Tuning a two-helix minibinder against a bacterial UPF0102 protein

The target is the bacterial UPF0102 protein EYQ54_06075: MGYPRASSRCGPVEFTVTSQPPTGSRSPVSTPASASHLALGAEGEARAARYLESKGYRIVARNVRAGGVELDLILRRGRTVIFVEVKTRRSLRFGPPELAVNAPKRARLVVGAAAWLREHGRGIDRARFDVIAWQVRGRGEEEDQWHVRHFENAFEANE

The starting binder has 64 residues: QRELTIAELFRQMRRVLELFERELARAAARGGGDSEEFRRDRREFERLRDEFVELYREFARRNR

Modelled complex:
């Protein structure tokens, strides 16, 4: 009996189902090429959470609804709360990442943030909106490479 | 400014809602006002505006 496969990383792999049967196998079955964009979005959010924790932010909520709006990640640092929108795309377009958060989406996000602060804003006296943008590149058979850009205060372009 | 005070956040909310309303007005002017997508967006705008008003009133009462 050899050693466990390195890619599994799971200790009890021998008597545990080998893959994630409940969630992964239940995906909405996309058609041939494109199921990956839904899975890619969920992976991007998970990666954003890990990235932000590595930068010292404390994540206090994920995928919550407030004011009838879904908010991707909410972080706290001291008396500041940061609302983070996560965007992920498989793209080779060079140039600045797209910040296409149009006015309807911005309106939803700011109202959702204010609603969340009404319920959870004790000790908070400042707020910020950030975007985490992932660009995902795969070349041939190589594992995907994920490149992060973190745009602080992403809704304050020019006044 | 990297971080907004809560009062500045409410001012930003008002401005963003104004932009959304302007986009709805432009869509209606282009003849899109009869679509289901437009009606859905208009209802969403009205809901967000009403929520903003209530949140702002509560903020104003508590901002002491």
């Amino acid at each position: 009996m050899g050693y466990p496969r390195a890619s599994s990383r799971c200790g009890p792999v021998e008597f545990t189902v080998t893959s994630q049967p409940p969630t992964g196998s239940r995906s909405p079955v996309s058609t041939p090429a494109s199921a990956s964009h839904l899975a890619l979005g969920a992976e991007g959010e998970a990666r954003a959470a890990r990235y932000l924790e590595s930068k010292g932010y404390r994540i206090v909520a994920r995928n919550v609804r407030a004011g009838g709006v879904e908010l991707d990640l909410i972080l706290r640092r001291g008396r500041t709360v940061i609302f983070v929108e996560v965007k992920t795309r498989r793209s080779l377009r060079f140039g600045p990442p797209e910040l296409a958060v149009n006015a309807p989406k911005r309106a939803r996000l700011v109202v959702g943030a204010a609603a969340w602060l009404r319920e959870h804003g004790r000790g908070i006296d400042r707020a910020r909106f950030d975007v985490i943008a992932w660009q995902v590149r795969g070349r041939g058979e190589e594992e995907d490479q994920w490149h992060v850009r973190h745009f602080e205060n992403a809704f304050e372009a020019n006044e | 400014q990297r971080e907004l005070t809560i009062a500045e956040l409410f001012r930003q909310m008002r401005r963003v809602l104004e932009l959304f309303e302007r986009e709805l007005a432009r869509a209606a002017a282009r003849g899109g006002g009869d679509s289901e997508e437009f009606r859905r967006d208009r209802r969403e705008f009205e809901r967000l505006r009403d929520e903003f008003v209530e949140l702002y009133r509560e903020f104003a009462r508590r901002n002491r």

The site centers on a target helix running from A103 to R118, with a largely nonpolar face flanked by arginines. Both binder helices lie against it, while the binder's opening loop pairs with the neighboring target strand, R126 to F129.

Structures and outcomes here are computed, not measured: changes in binding reflect how a model rates each variant's interface. Each round mutates the binder baseline, the best design so far.

What happens with L to H at position 9, F to M at 10, F to L at 20 and E to S at 51? Prediction: a large loss. The binder shifts, and H9 touches more of the target strand, but L20 gives up the target's P104 and A107 for A103, and S51 nearly loses V111. No single mutation can be blamed.

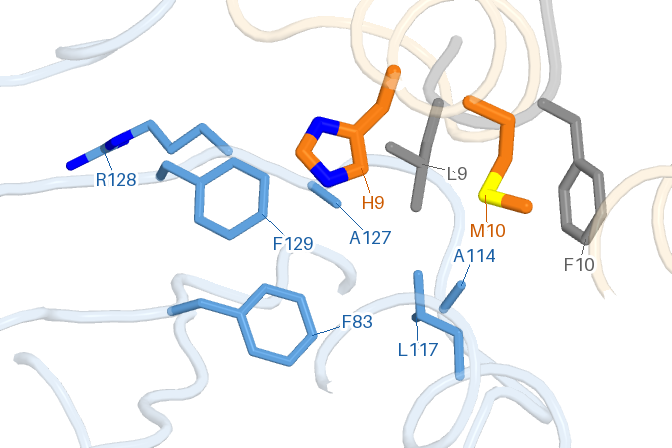
L to H at 9 and F to M at 10 near target A114 and F129, with old side chains gray, new ones orange and target residues blue. Throughout, dashed lines are the polar contacts of just the one model drawn; only those that persist from model to model count as bonds in the text.

What about Q to K at position 12? Prediction: essentially no change. Glutamine only grazes the target's F129 and F155. Lysine forms a salt bridge with target E156, to no evident benefit.

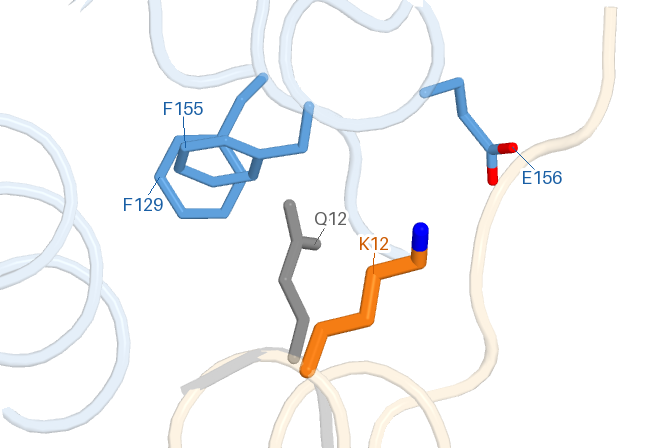
Q to K at 12, with target F129, F155 and E156.

How do L to I at position 9, L to V at 19, E to M at 23 and L to A at 48 fare together? Prediction: they diminish binding. The binder moves, and I9 trades the target's F129 for R126 and A127. Positions 19 and 23 remain marginal. A48 keeps target A107 but cannot reach R108 or V111, a plausible but untested cause.

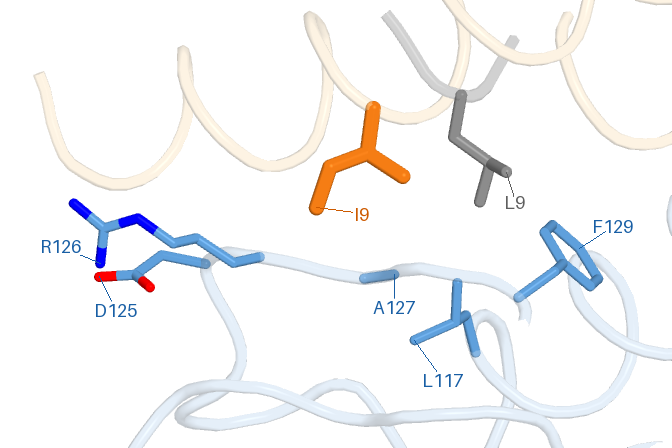
L to I at 9, with target R126, A127 and F129.

And Q to T at position 12? Prediction: the ranking holds steady. Threonine rests against the target's V110, where glutamine made only glancing contacts elsewhere. With lysine also neutral, this position seems tolerant.

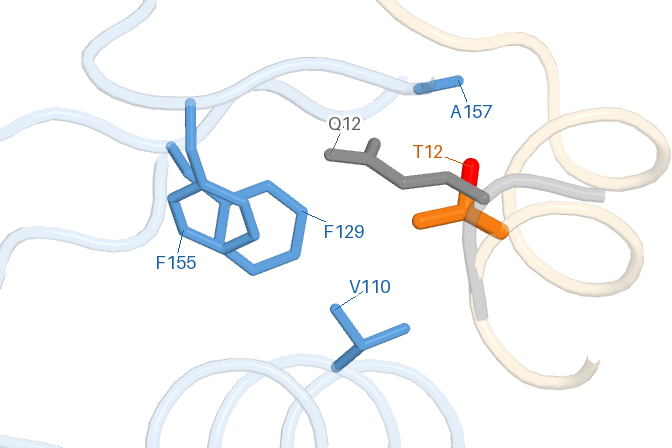
Q to T at 12, with target V110, F129 and F155.

What does E to M at position 23 do alone? Prediction: a gain, making this the new baseline. Glutamate hardly reaches the target's A103 and P104, whereas methionine settles against P104. A nonpolar chain probably suits the proline ring better than a charge does. Binder R62 also gains a hydrogen bond to the target's R118 backbone.

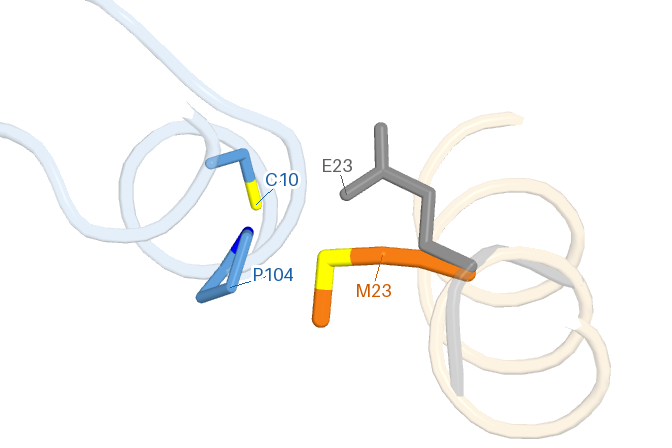
E to M at 23 near target P104, with the old binder overlaid on the new pose.

How about F to M at position 20? Prediction: it ranks far lower. Methionine keeps phenylalanine's contact with target P104 and adds A107, though binder R62 loses its new hydrogen bond. The contacts hardly explain so large a drop; perhaps the rigid ring fits better than a flexible chain.

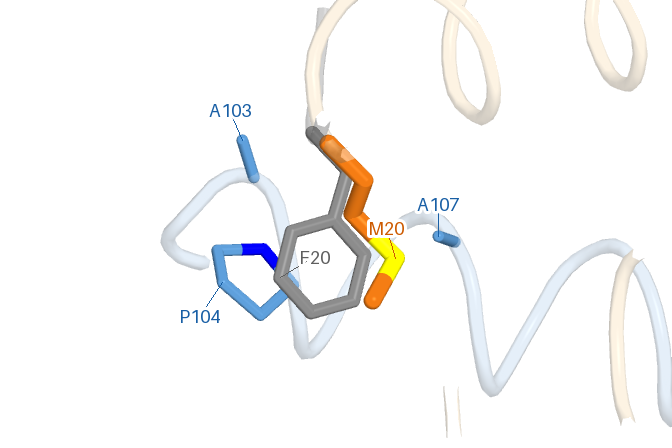
F to M at 20, with target A103, P104 and A107.

What follows from L to P at position 48? Prediction: binding falls sharply. Leucine, in the second binder helix, spans the target's A107, R108 and V111. Proline retains only V111, and the binder repositions. Lacking a backbone NH, proline may also distort the helix.

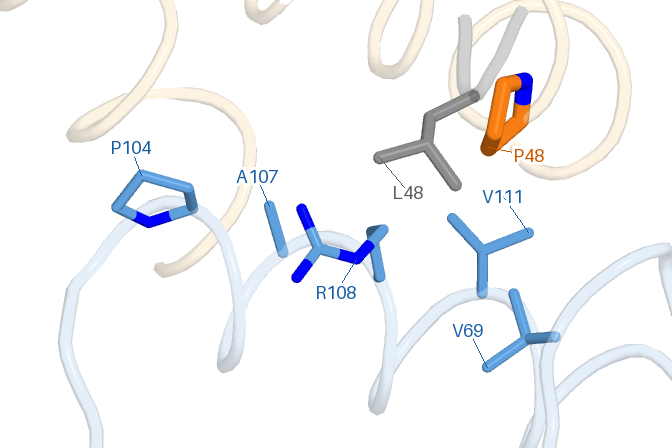
L to P at 48, with target A107, R108 and V111.

And L to R at position 48? Prediction: a heavy loss. Arginine also keeps only target V111, and the binder slips, pulling its M13 off V111 and its V16 off A107. A long cation probably sits poorly on a nonpolar patch beside the target's R108.

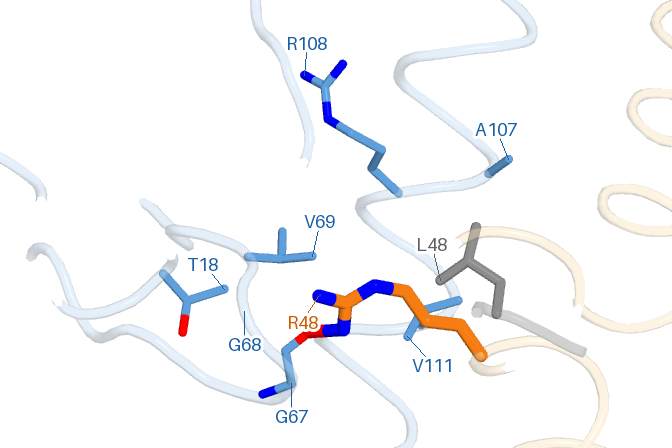
L to R at 48, with target A107, R108 and V111.

What comes of L to F at position 9? Prediction: it boosts binding and becomes the baseline. Leucine touches the target's A114 and F129. As the binder adjusts, phenylalanine leaves A114 and nestles among F83, A113, L117, A127, R128 and F129. The ring appears to fill a mostly hydrophobic pocket between the target's helix and strands.

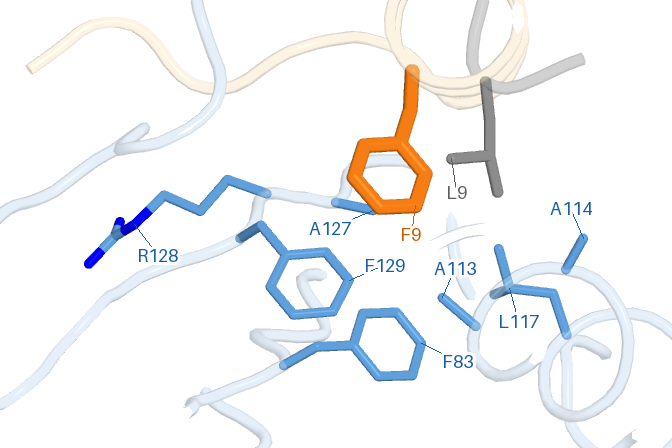
L to F at 9, with target F83, A113, L117, A127 and F129.

What about L to F at position 48? Prediction: the design ranks much lower. Phenylalanine touches the same target residues as leucine, A107, R108 and V111, so contacts alone do not explain this. Taken with proline and arginine, it suggests that shape matters here as well as hydrophobicity.

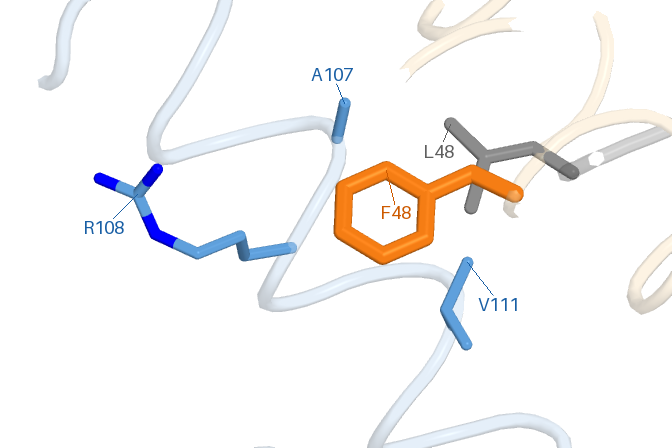
L to F at 48, with target A107, R108 and V111.

How does T to Y at position 5 fare? Prediction: a steep loss. Threonine, in the opening loop, only brushes the target's D125 and R126. Tyrosine leans on R126 and hydrogen bonds to it, but binder E3 loses its hydrogen bond to target T80. The bulky ring may disturb how the loop sits.

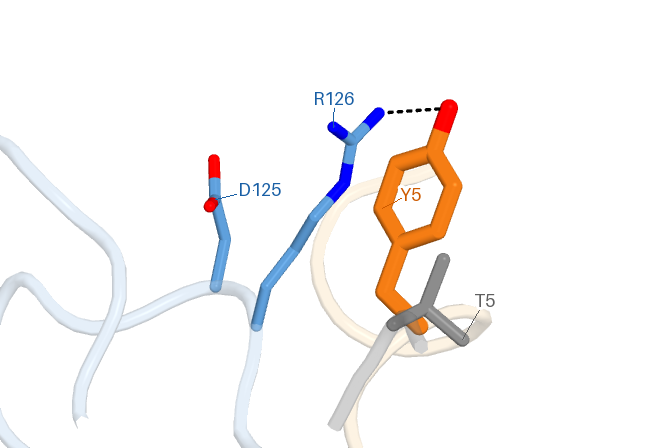
T to Y at 5, with target D125 and R126.

What happens with Q to P at position 1, I to L at 6, L to D at 19 and L to A at 55? Prediction: the set ranks higher, and all four carry forward. L6 trades the target's R126 for nonpolar L117, keeping its backbone hydrogen bond with D125. D19 forms a salt bridge with target R106, where leucine had no lasting partner. A55 keeps target A114 but drops A115 and R118. P1 stays clear of the target, while binder R2 gains a salt bridge with E152. The credit cannot be divided among the mutations.

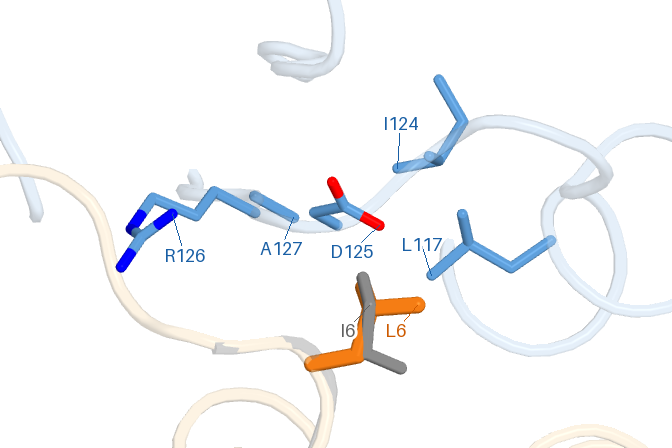
I to L at 6, with target L117, I124, D125 and R126.

What does D to N at position 19 do? Prediction: no appreciable change. Asparagine is similar in size but uncharged, and the salt bridge to target R106 disappears. That bridge therefore seems dispensable.

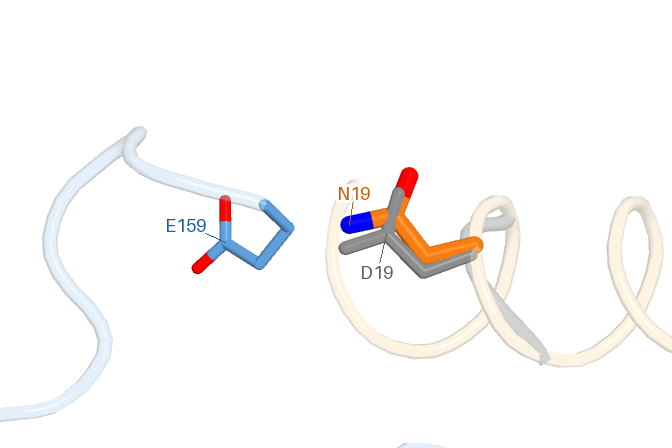
D to N at 19 near target E159, with the old binder overlaid on the new pose.

And R to Y at position 62? Prediction: level with the baseline. Arginine's hydrogen bonds to the target backbone at L117 and R118 vanish, and tyrosine finds no regular partner. Binder E58 regains a salt bridge with R118, which may compensate.

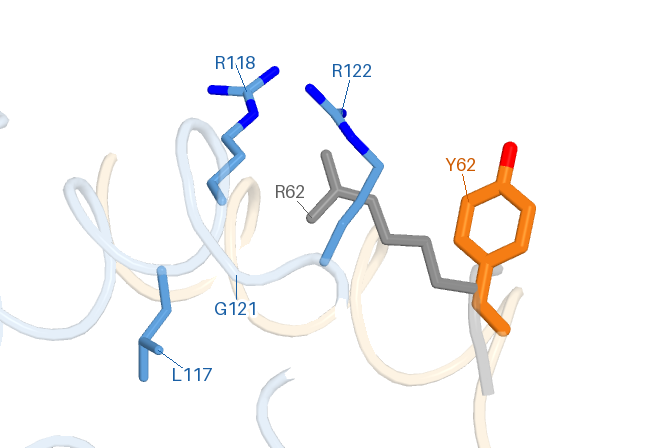
R to Y at 62, with target L117, R118 and R122.

What about F to M at position 9, R to Y at 15, M to F at 23 and E to D at 54? Prediction: neither gain nor loss. M9 keeps the target's A127 and R128 but leaves F83, A113 and L117, and the shorter D54 loses its salt bridge to R118. Meanwhile Y15 meets target A157, and F23 covers Y3 and A103 as well as P104. Gains may offset losses, so this does not show that methionine equals phenylalanine at 9.

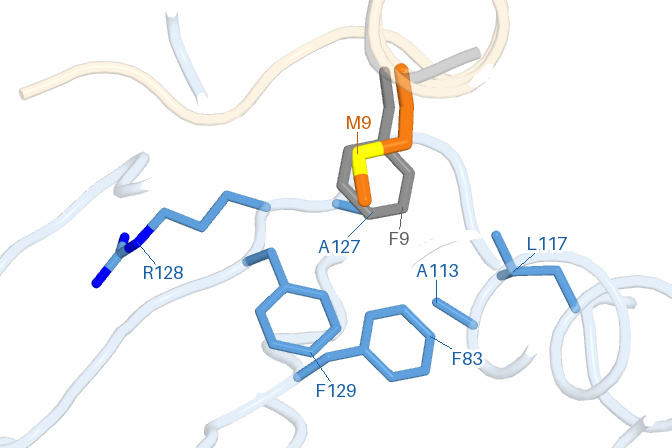
F to M at 9, with target F83, A113, L117, A127 and R128.

How do R to L at position 47, E to Q at 54, A to E at 55 and E to D at 58 fare? Prediction: about even. L47 forfeits arginine's hydrogen bond to the target's G67 backbone, and Q54 lets go of R118. Both E55 and D58 form salt bridges with that arginine instead, suggesting it accepts acidic partners from several positions.

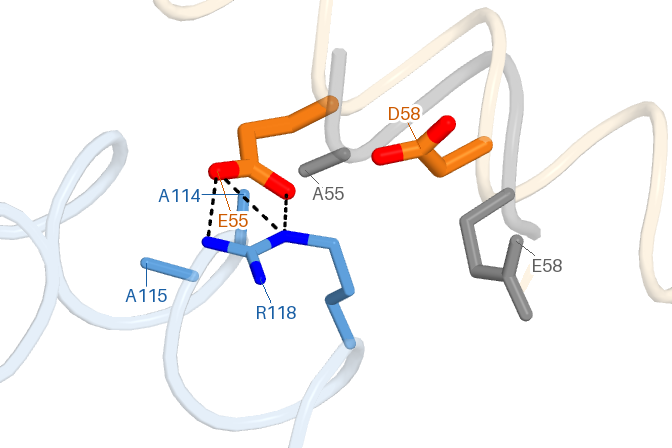
A to E at 55 and E to D at 58, with target A114, A115 and R118.

What comes of E to V at position 51? Prediction: the ranking barely moves. Glutamate lies across the target's G67, V111 and A115, while valine touches only V111. Binder E54 also loses its salt bridge to R118. Neither the charge nor the reach of E51 seems essential.

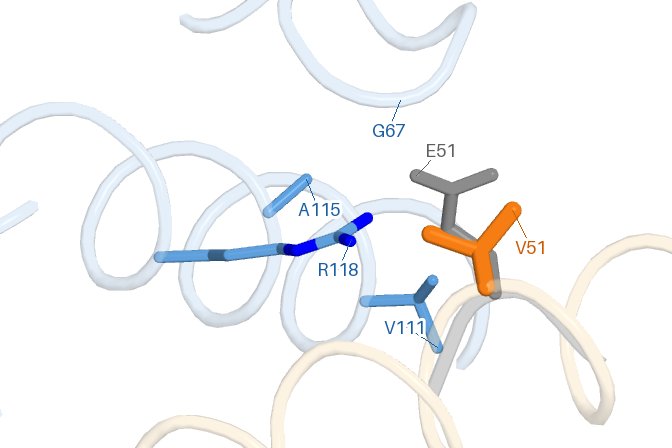
E to V at 51, with target G67, V111 and A115.

The best design is the baseline set in round 12, which ranks far higher than the start and has a confidently predicted interface. It carries P1, L6, F9, D19, M23 and A55: PRELTLAEFFRQMRRVLEDFERMLARAAARGGGDSEEFRRDRREFERLRDEFVEAYREFARRNR

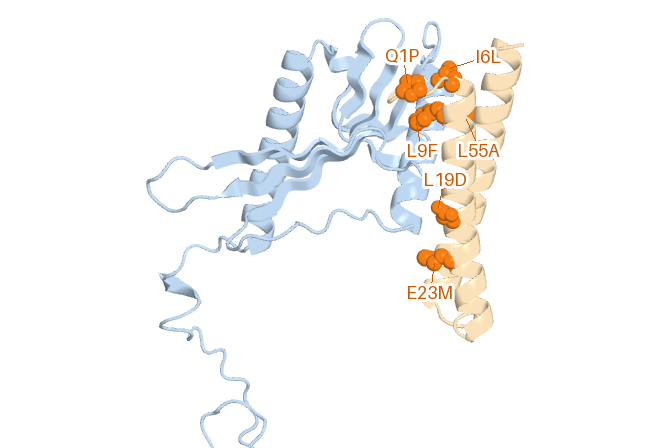
The final complex, with the target pale blue, the binder pale orange and side chains that differ from the start as orange spheres.

For this target, the predictions favor well-fitted nonpolar side chains. The clearest cases are phenylalanine at binder position 9, in the pocket by target F83, A113 and L117; phenylalanine at 20 and methionine at 23, over target P104; and leucine at 48, against target A107, R108 and V111. Binder L6, F10, M13, V16 and L17 complete the modelled hydrophobic face, though none was tested alone.

The opening loop holds the target strand through backbone hydrogen bonds from binder positions 4 and 6, with binder E3 bridging to target R77 and R128. Binder positions 12, 19, 51 and 62 tolerate the substitutions tried, and extra salt bridges at the rim show no clear predicted benefit. The predictions argue against tyrosine at 5, methionine at 20, and proline, arginine or phenylalanine at 48, even where the replacement keeps or adds contacts.